# Tuning a nanobody against a bacterial acylphosphatase

One small serine stands out on a helix of the target, an acylphosphatase from a Spirochaetaceae bacterium: the starting nanobody surrounds it with hydrogen bonds and nonpolar side chains. All structures and binding effects here come from computation, not experiment.

Target: MDEKPVKAFTATVTGRVQGVGFRFSTQRKAKELGLSGFVQNRMDGAVRVVAEGNPEALSLLATWLSKGPPGAFVRNVHIENHQPHGSYNGFTVEF

Starting nanobody: EVQLVESGGGVVQPGGSLRLSCVASRIIVSKSFNAWYRQTPGNQRDWLATIISSGWTNYADSVKGRFTVSRDNAKNTVYLQMNSLRPEDTALYYCRDMNNDYWGQGTLVTVSS

Numbering is sequential along each chain, not by an antibody scheme. Mutations are always in the nanobody.

The site joins a target helix, spanning Pro55 to Lys67, with neighboring strands. The nanobody's Thr50 and Asn58 hydrogen-bond to that serine, target Ser59, while its framework Tyr37 and Trp47 meet target Glu56. Each mutant is compared with the baseline, the best design so far, and its mutations are kept only if it ranks better.

## Phe33→Tyr + Ile52→Leu + Tyr59→Glu

This mutant scores far below the starting design. In the baseline, CDR1's Phe33 rests against target Ala62, Thr63 and Ser66, while in CDR2 Ile52 meets target Ile79 and Tyr59 grazes target Pro55. With a hydroxyl added, a branch moved and a charge introduced, the nanobody finds no reliable placement.

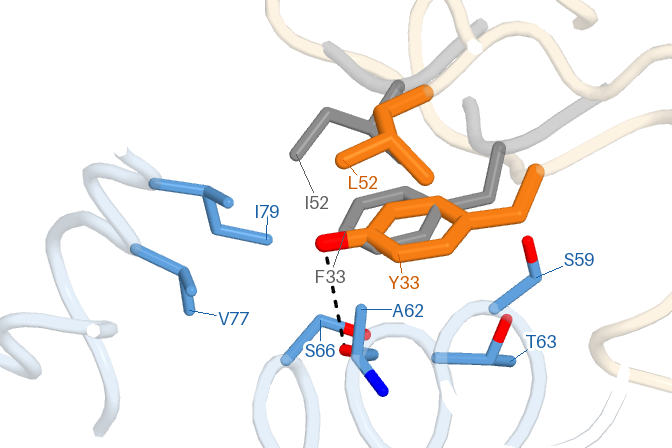
Phe33→Tyr and Ile52→Leu near target Ala62, Thr63 and Ile79, with old side chains gray, new ones orange and target residues blue. Dashes in these pictures mark polar contacts in a single prediction; the discussion ignores those that don't recur across predictions.

## Phe33→Tyr + Asn58→Ser

Predicted affinity is about unchanged, so the baseline stays. The nanobody docks differently, however: Tyr33 now lies against target Leu33 and Leu60. Asn58 in CDR2 had hydrogen-bonded to target Ser59 and the Pro55 backbone, whereas Ser58 only skims target Glu32, Leu33 and Gly34. A similar rank can conceal a different interface.

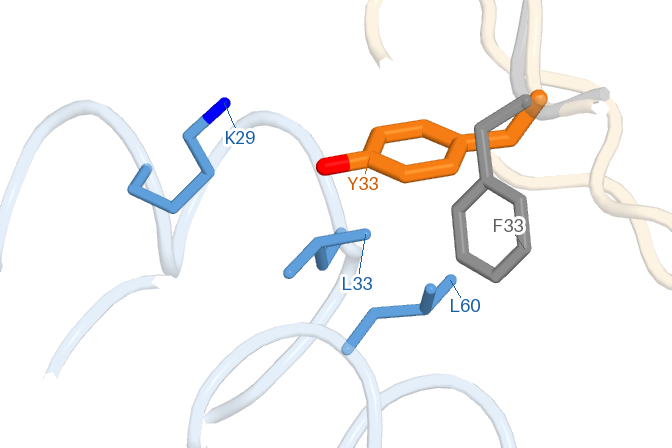
Phe33→Tyr near target Lys29, Leu33 and Leu60, with the old binder overlaid on the new pose.

## Asn58→Ser + Met98→Leu

The pair is predicted to strengthen binding and becomes the baseline. Ser58 gives up both of the asparagine's hydrogen bonds. In CDR3, Met98 covered target Ser59, Leu60 and Thr63, while the shorter Leu98 concentrates on Thr63. The nanobody's Tyr37 gains packing with target Glu56, and its Trp56 loses packing with target Ser59. Leucine's lower flexibility may help, but neither mutation can be credited alone.

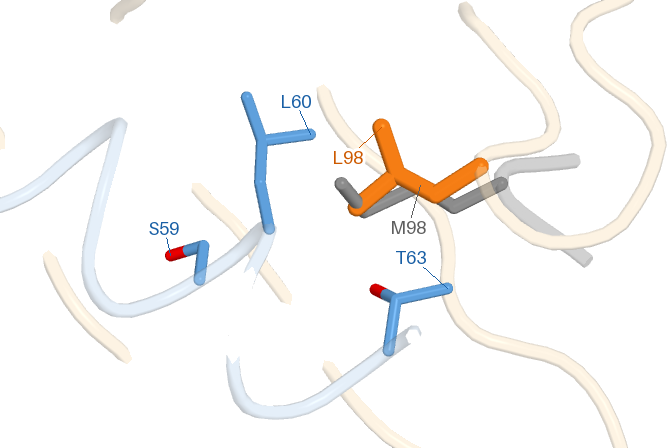
Met98→Leu beside target Ser59, Leu60 and Thr63.

## Phe33→Leu + Thr50→Leu + Trp56→Ile

This mutant ranks far worse. Besides removing the ring at 33, it replaces two hydrogen-bonding CDR2 side chains with pure hydrocarbon. Thr50 bonds to target Ser59, and Trp56 bonds to target Asn81 while covering Phe9 and Ile79. Neither replacement can supply those bonds, which may be why no dependable complex emerges.

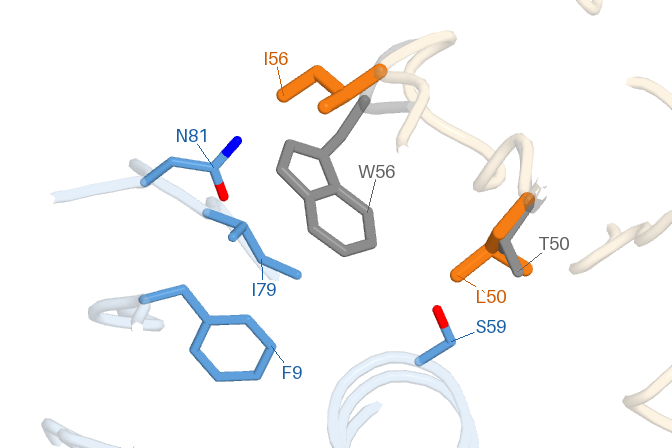
Trp56→Ile and Thr50→Leu, overlaid on the baseline pose, near target Phe9, Ser59, Ile79 and Asn81.

## Phe33→Tyr + Trp56→Leu + Thr57→Ser

Predicted affinity is much lower, and the docking is uncertain. Thr57 in CDR2 only brushes target Asn81, so the larger sacrifice is probably Trp56, whose broad ring and NH group leucine cannot imitate. Both mutants lacking this tryptophan fare badly, though both also alter other positions.

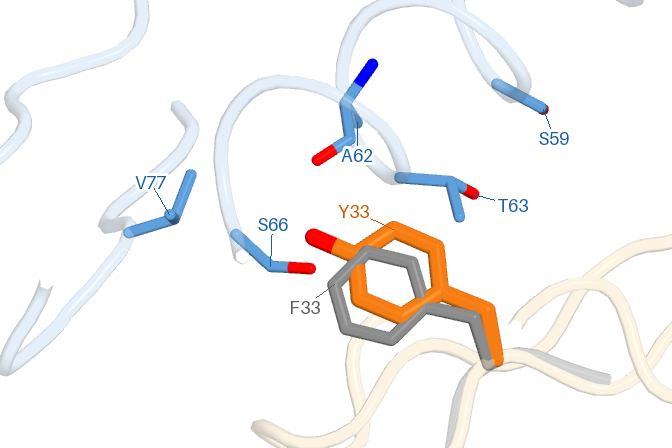
Phe33→Tyr, overlaid on the baseline pose, near target Ala62, Thr63 and Ser66.

## Phe33→Leu

The single mutant scores above the baseline and replaces it. Leu33 keeps none of the ring's steady contacts with the target helix, but other nanobody residues gain: Asn34 hydrogen-bonds to target Thr63, Trp47 reaches target Ser59, and Ile52 reaches target Ala62. Trp56 loses its packing with target Asn81. The bulky ring may have kept its neighbors from settling against the helix.

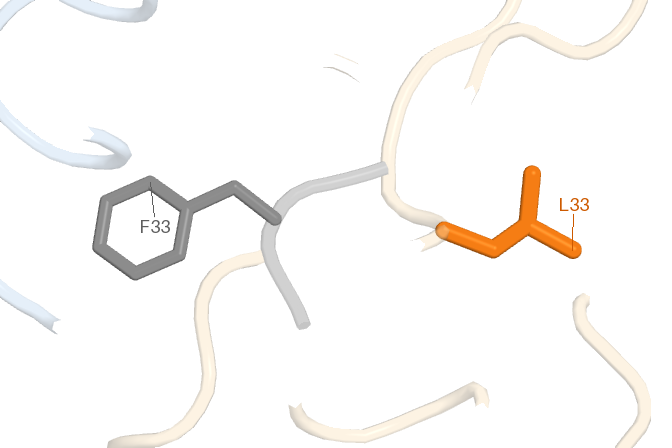
Phe33→Leu, with the old binder overlaid on the new pose and no target residue near enough to draw.

## Asn34→Glu + Ser54→Leu + Asn99→Ala

This is expected to be a much weaker binder, with no settled position on the target. Glutamate puts a charge where CDR1's Asn34 bonds to target Thr63. Leucine removes the hydroxyl of CDR2's Ser54, which bonds to the target Val77 backbone. Alanine trims CDR3's Asn99, which lightly touches target Thr63 and Lys67. Disturbing the two hydrogen bonds is a plausible cause.

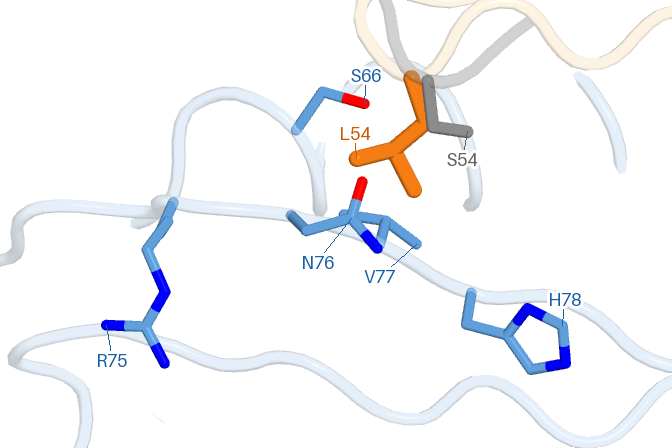
Ser54→Leu, overlaid on the baseline pose, near target Asn76, Val77 and His78.

## Arg96→Ile

On its own, this mutation is predicted to weaken binding sharply, leaving the docking unresolved. Arg96 in CDR3 makes only glancing contact with target Glu56 and Leu60, too little to explain the result. Its positive charge may complement the glutamate, or it may support the loop's shape.

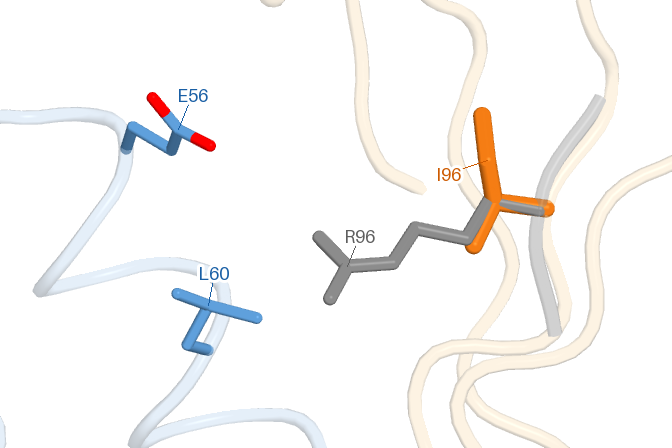
Arg96→Ile, overlaid on the baseline pose, near target Glu56 and Leu60.

## Ile52→Tyr + Leu98→Thr

The mutant ranks far worse and has no trustworthy pose. In the current baseline, Ile52 nestles against target Ala62, Thr63 and Val77, and Leu98 against target Leu60 and Thr63. Tyrosine may crowd the first spot, while threonine offers less nonpolar surface at the second.

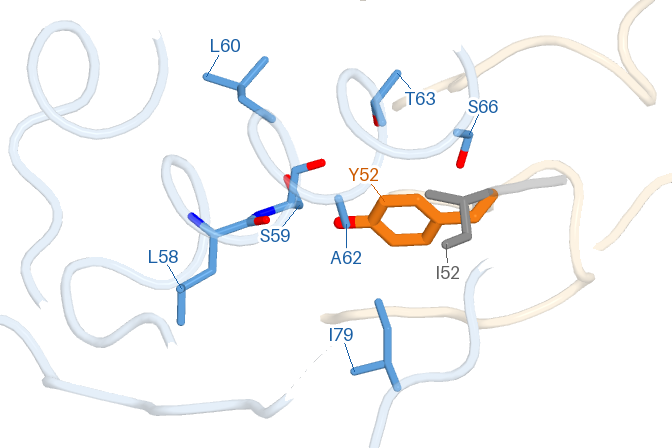
Ile52→Tyr, overlaid on the baseline pose, near target Ala62, Thr63 and Ile79.

## Asn34→His + Ser54→Asn + Asn99→Thr

These three score far below the baseline, without a well-defined complex. All the replacements can form hydrogen bonds, but the bonds to target Thr63 and the Val77 backbone may depend on the exact reach of Asn34 and Ser54.

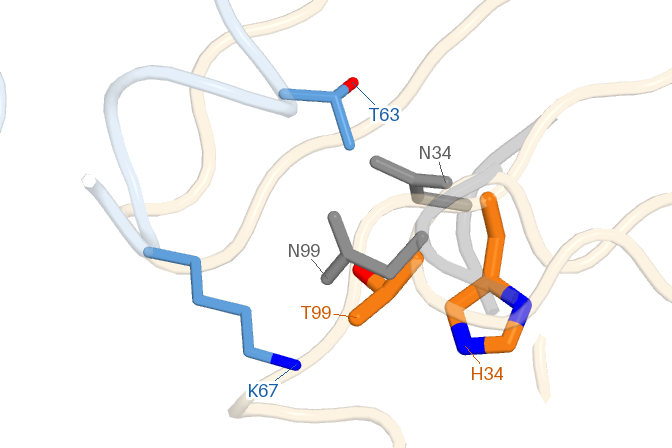
Asn99→Thr and Asn34→His, overlaid on the baseline pose, near target Thr63 and Lys67.

## Asn34→Thr + Asn99→Tyr

Predicted affinity is far lower, and the nanobody cannot be placed reliably. Ser54 is intact this time. Thr34 may be too short to bond to target Thr63, or Tyr99 too bulky beside target Lys67.

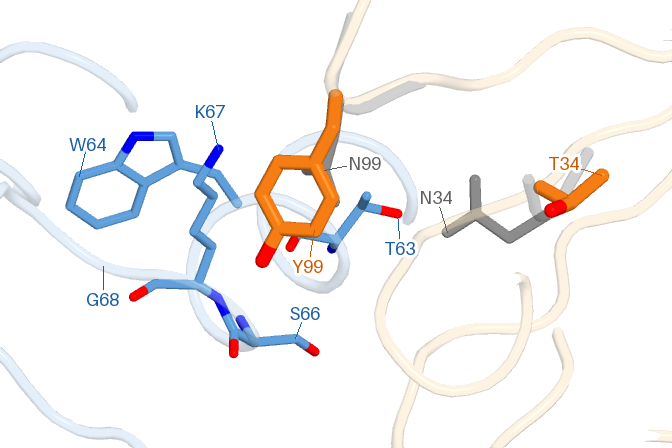
Asn99→Tyr and Asn34→Thr, overlaid on the baseline pose, near target Thr63, Trp64 and Lys67.

## Leu98→Gln

This one change yields what is expected to be a far weaker binder, with no convincing pose. Glutamine is close to leucine in size but brings a polar amide to target Leu60 and Thr63. Since methionine and leucine both sit well here, the patch probably needs a hydrophobic partner.

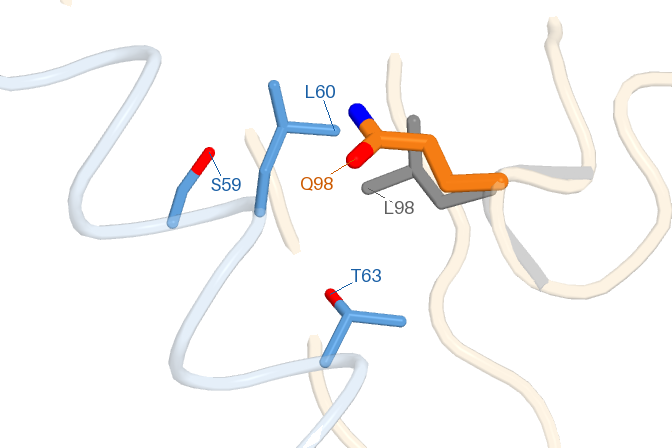
Leu98→Gln, overlaid on the baseline pose, near target Ser59, Leu60 and Thr63.

## Ile52→Met + Leu98→Ile

The pair ranks far worse, and the docking again becomes uncertain. Both positions stay hydrophobic, so shape likely matters too. Methionine is longer and more flexible beside target Ala62 and Val77, and isoleucine branches nearer the backbone beside target Leu60. Either could spoil the fit.

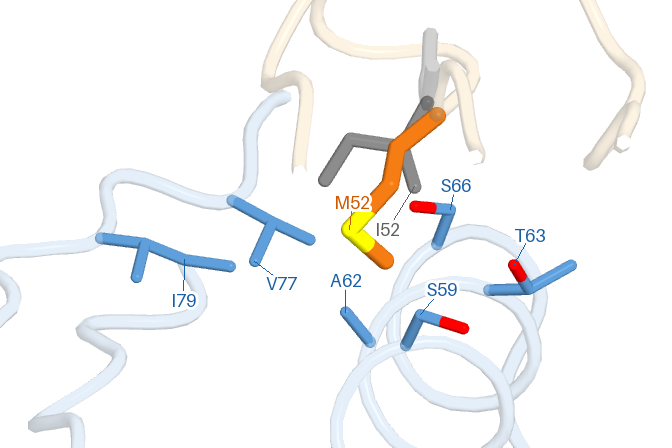
Ile52→Met, overlaid on the baseline pose, near target Ala62, Thr63 and Val77.

## Asn34→Leu + Ser54→Tyr

Together these are predicted to weaken binding greatly, and no stable placement is found. Leucine resembles asparagine in outline but cannot hydrogen-bond to target Thr63. Tyrosine keeps a hydroxyl, though probably too far out to replace serine's bond to the target Val77 backbone.

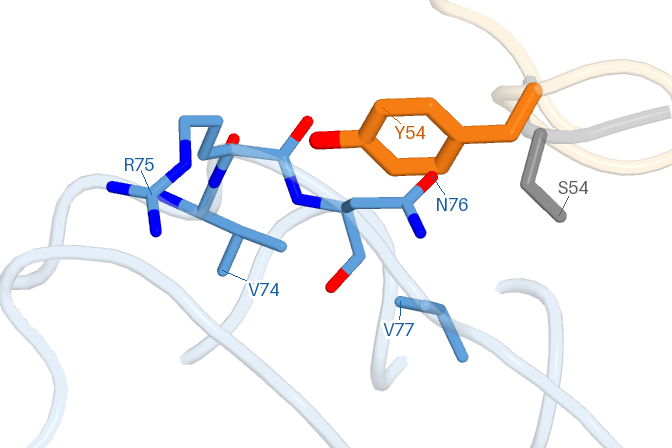
Ser54→Tyr, overlaid on the baseline pose, near target Arg75, Asn76 and Val77.

## Lys31→Arg + Ser53→Tyr + Asn99→Gln

This mutant ranks better and becomes the baseline. Position 31 in CDR1 has no steady target contact before or after, and Tyr53 in CDR2 loses serine's faint touch on target Ser66. Gln99, one carbon longer than asparagine, now lies against target Lys67. Leu98 adds target Ser59, while Ile52 lets go of target Thr63. Glutamine's reach is a plausible explanation, but it is not tested alone.

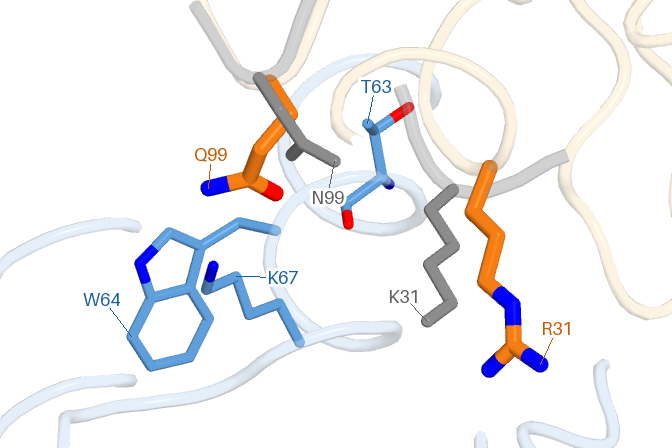
Asn99→Gln and Lys31→Arg, shown with target Thr63, Trp64 and Lys67.

## Asn34→Met + Gln99→Leu

The mutant scores far below the new baseline and lacks a credible pose. Two amides become hydrophobic side chains, removing Asn34's bond to target Thr63 and changing the partner of target Lys67. Every mutant that replaces Asn34 fares badly, although each carries other mutations as well.

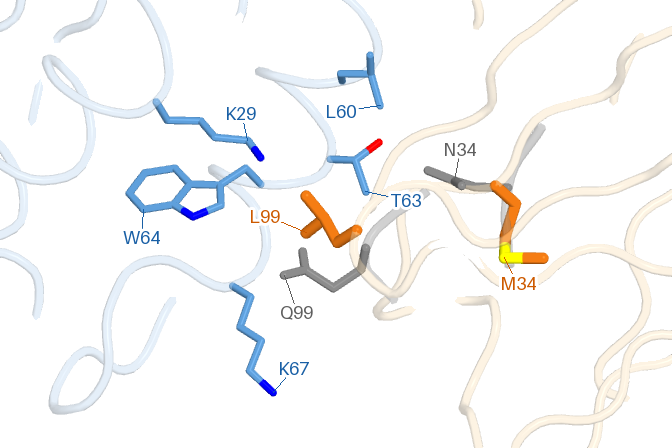
Gln99→Leu and Asn34→Met, overlaid on the baseline pose, near target Thr63, Trp64 and Lys67.

## The final design and what this target favors

The best design carries Lys31→Arg + Phe33→Leu + Ser53→Tyr + Asn58→Ser + Met98→Leu + Asn99→Gln. Its predicted affinity is far higher than the start's, and its interface is modelled with confidence.

Final nanobody: EVQLVESGGGVVQPGGSLRLSCVASRIIVSRSLNAWYRQTPGNQRDWLATIIYSGWTSYADSVKGRFTVSRDNAKNTVYLQMNSLRPEDTALYYCRDLQNDYWGQGTLVTVSS

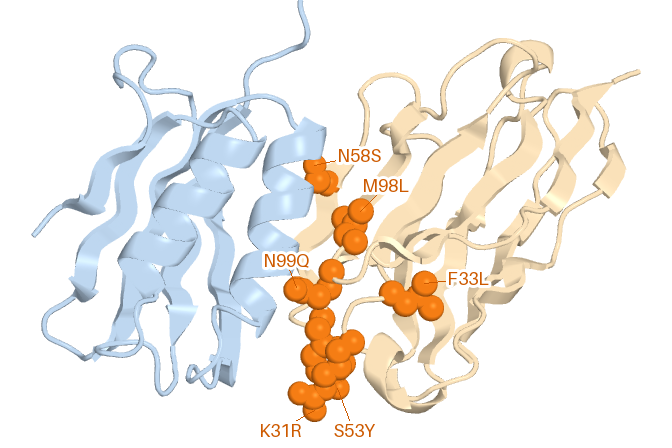
The final complex, with the target pale blue, the nanobody pale orange and side chains that differ from the start as orange spheres.

The predictions favor compact hydrophobic side chains along the target helix: Leu98 against target Ser59, Leu60 and Thr63, and Ile52 against target Ala62 and Val77. The large Trp56 bridges helix and strands, covering target Phe9, Ser59, Ala62 and Ile79 and bonding to Asn81. Framework Tyr37 and Trp47 hold the end of the helix at target Glu56.

Short polar side chains supply further hydrogen bonds: Asn34 to target Thr63, Thr50 to target Ser59, and Ser54 to the target Val77 backbone. Gln99 suits the edge at target Lys67.

The clearest lessons come from single mutations, where the predictions favor leucine over phenylalanine at 33, keeping Arg96, and avoiding polar glutamine at 98. Less certainly, they argue against reshaping Ile52, shrinking Trp56 or replacing the short hydrogen-bonding residues, even with chemically similar ones.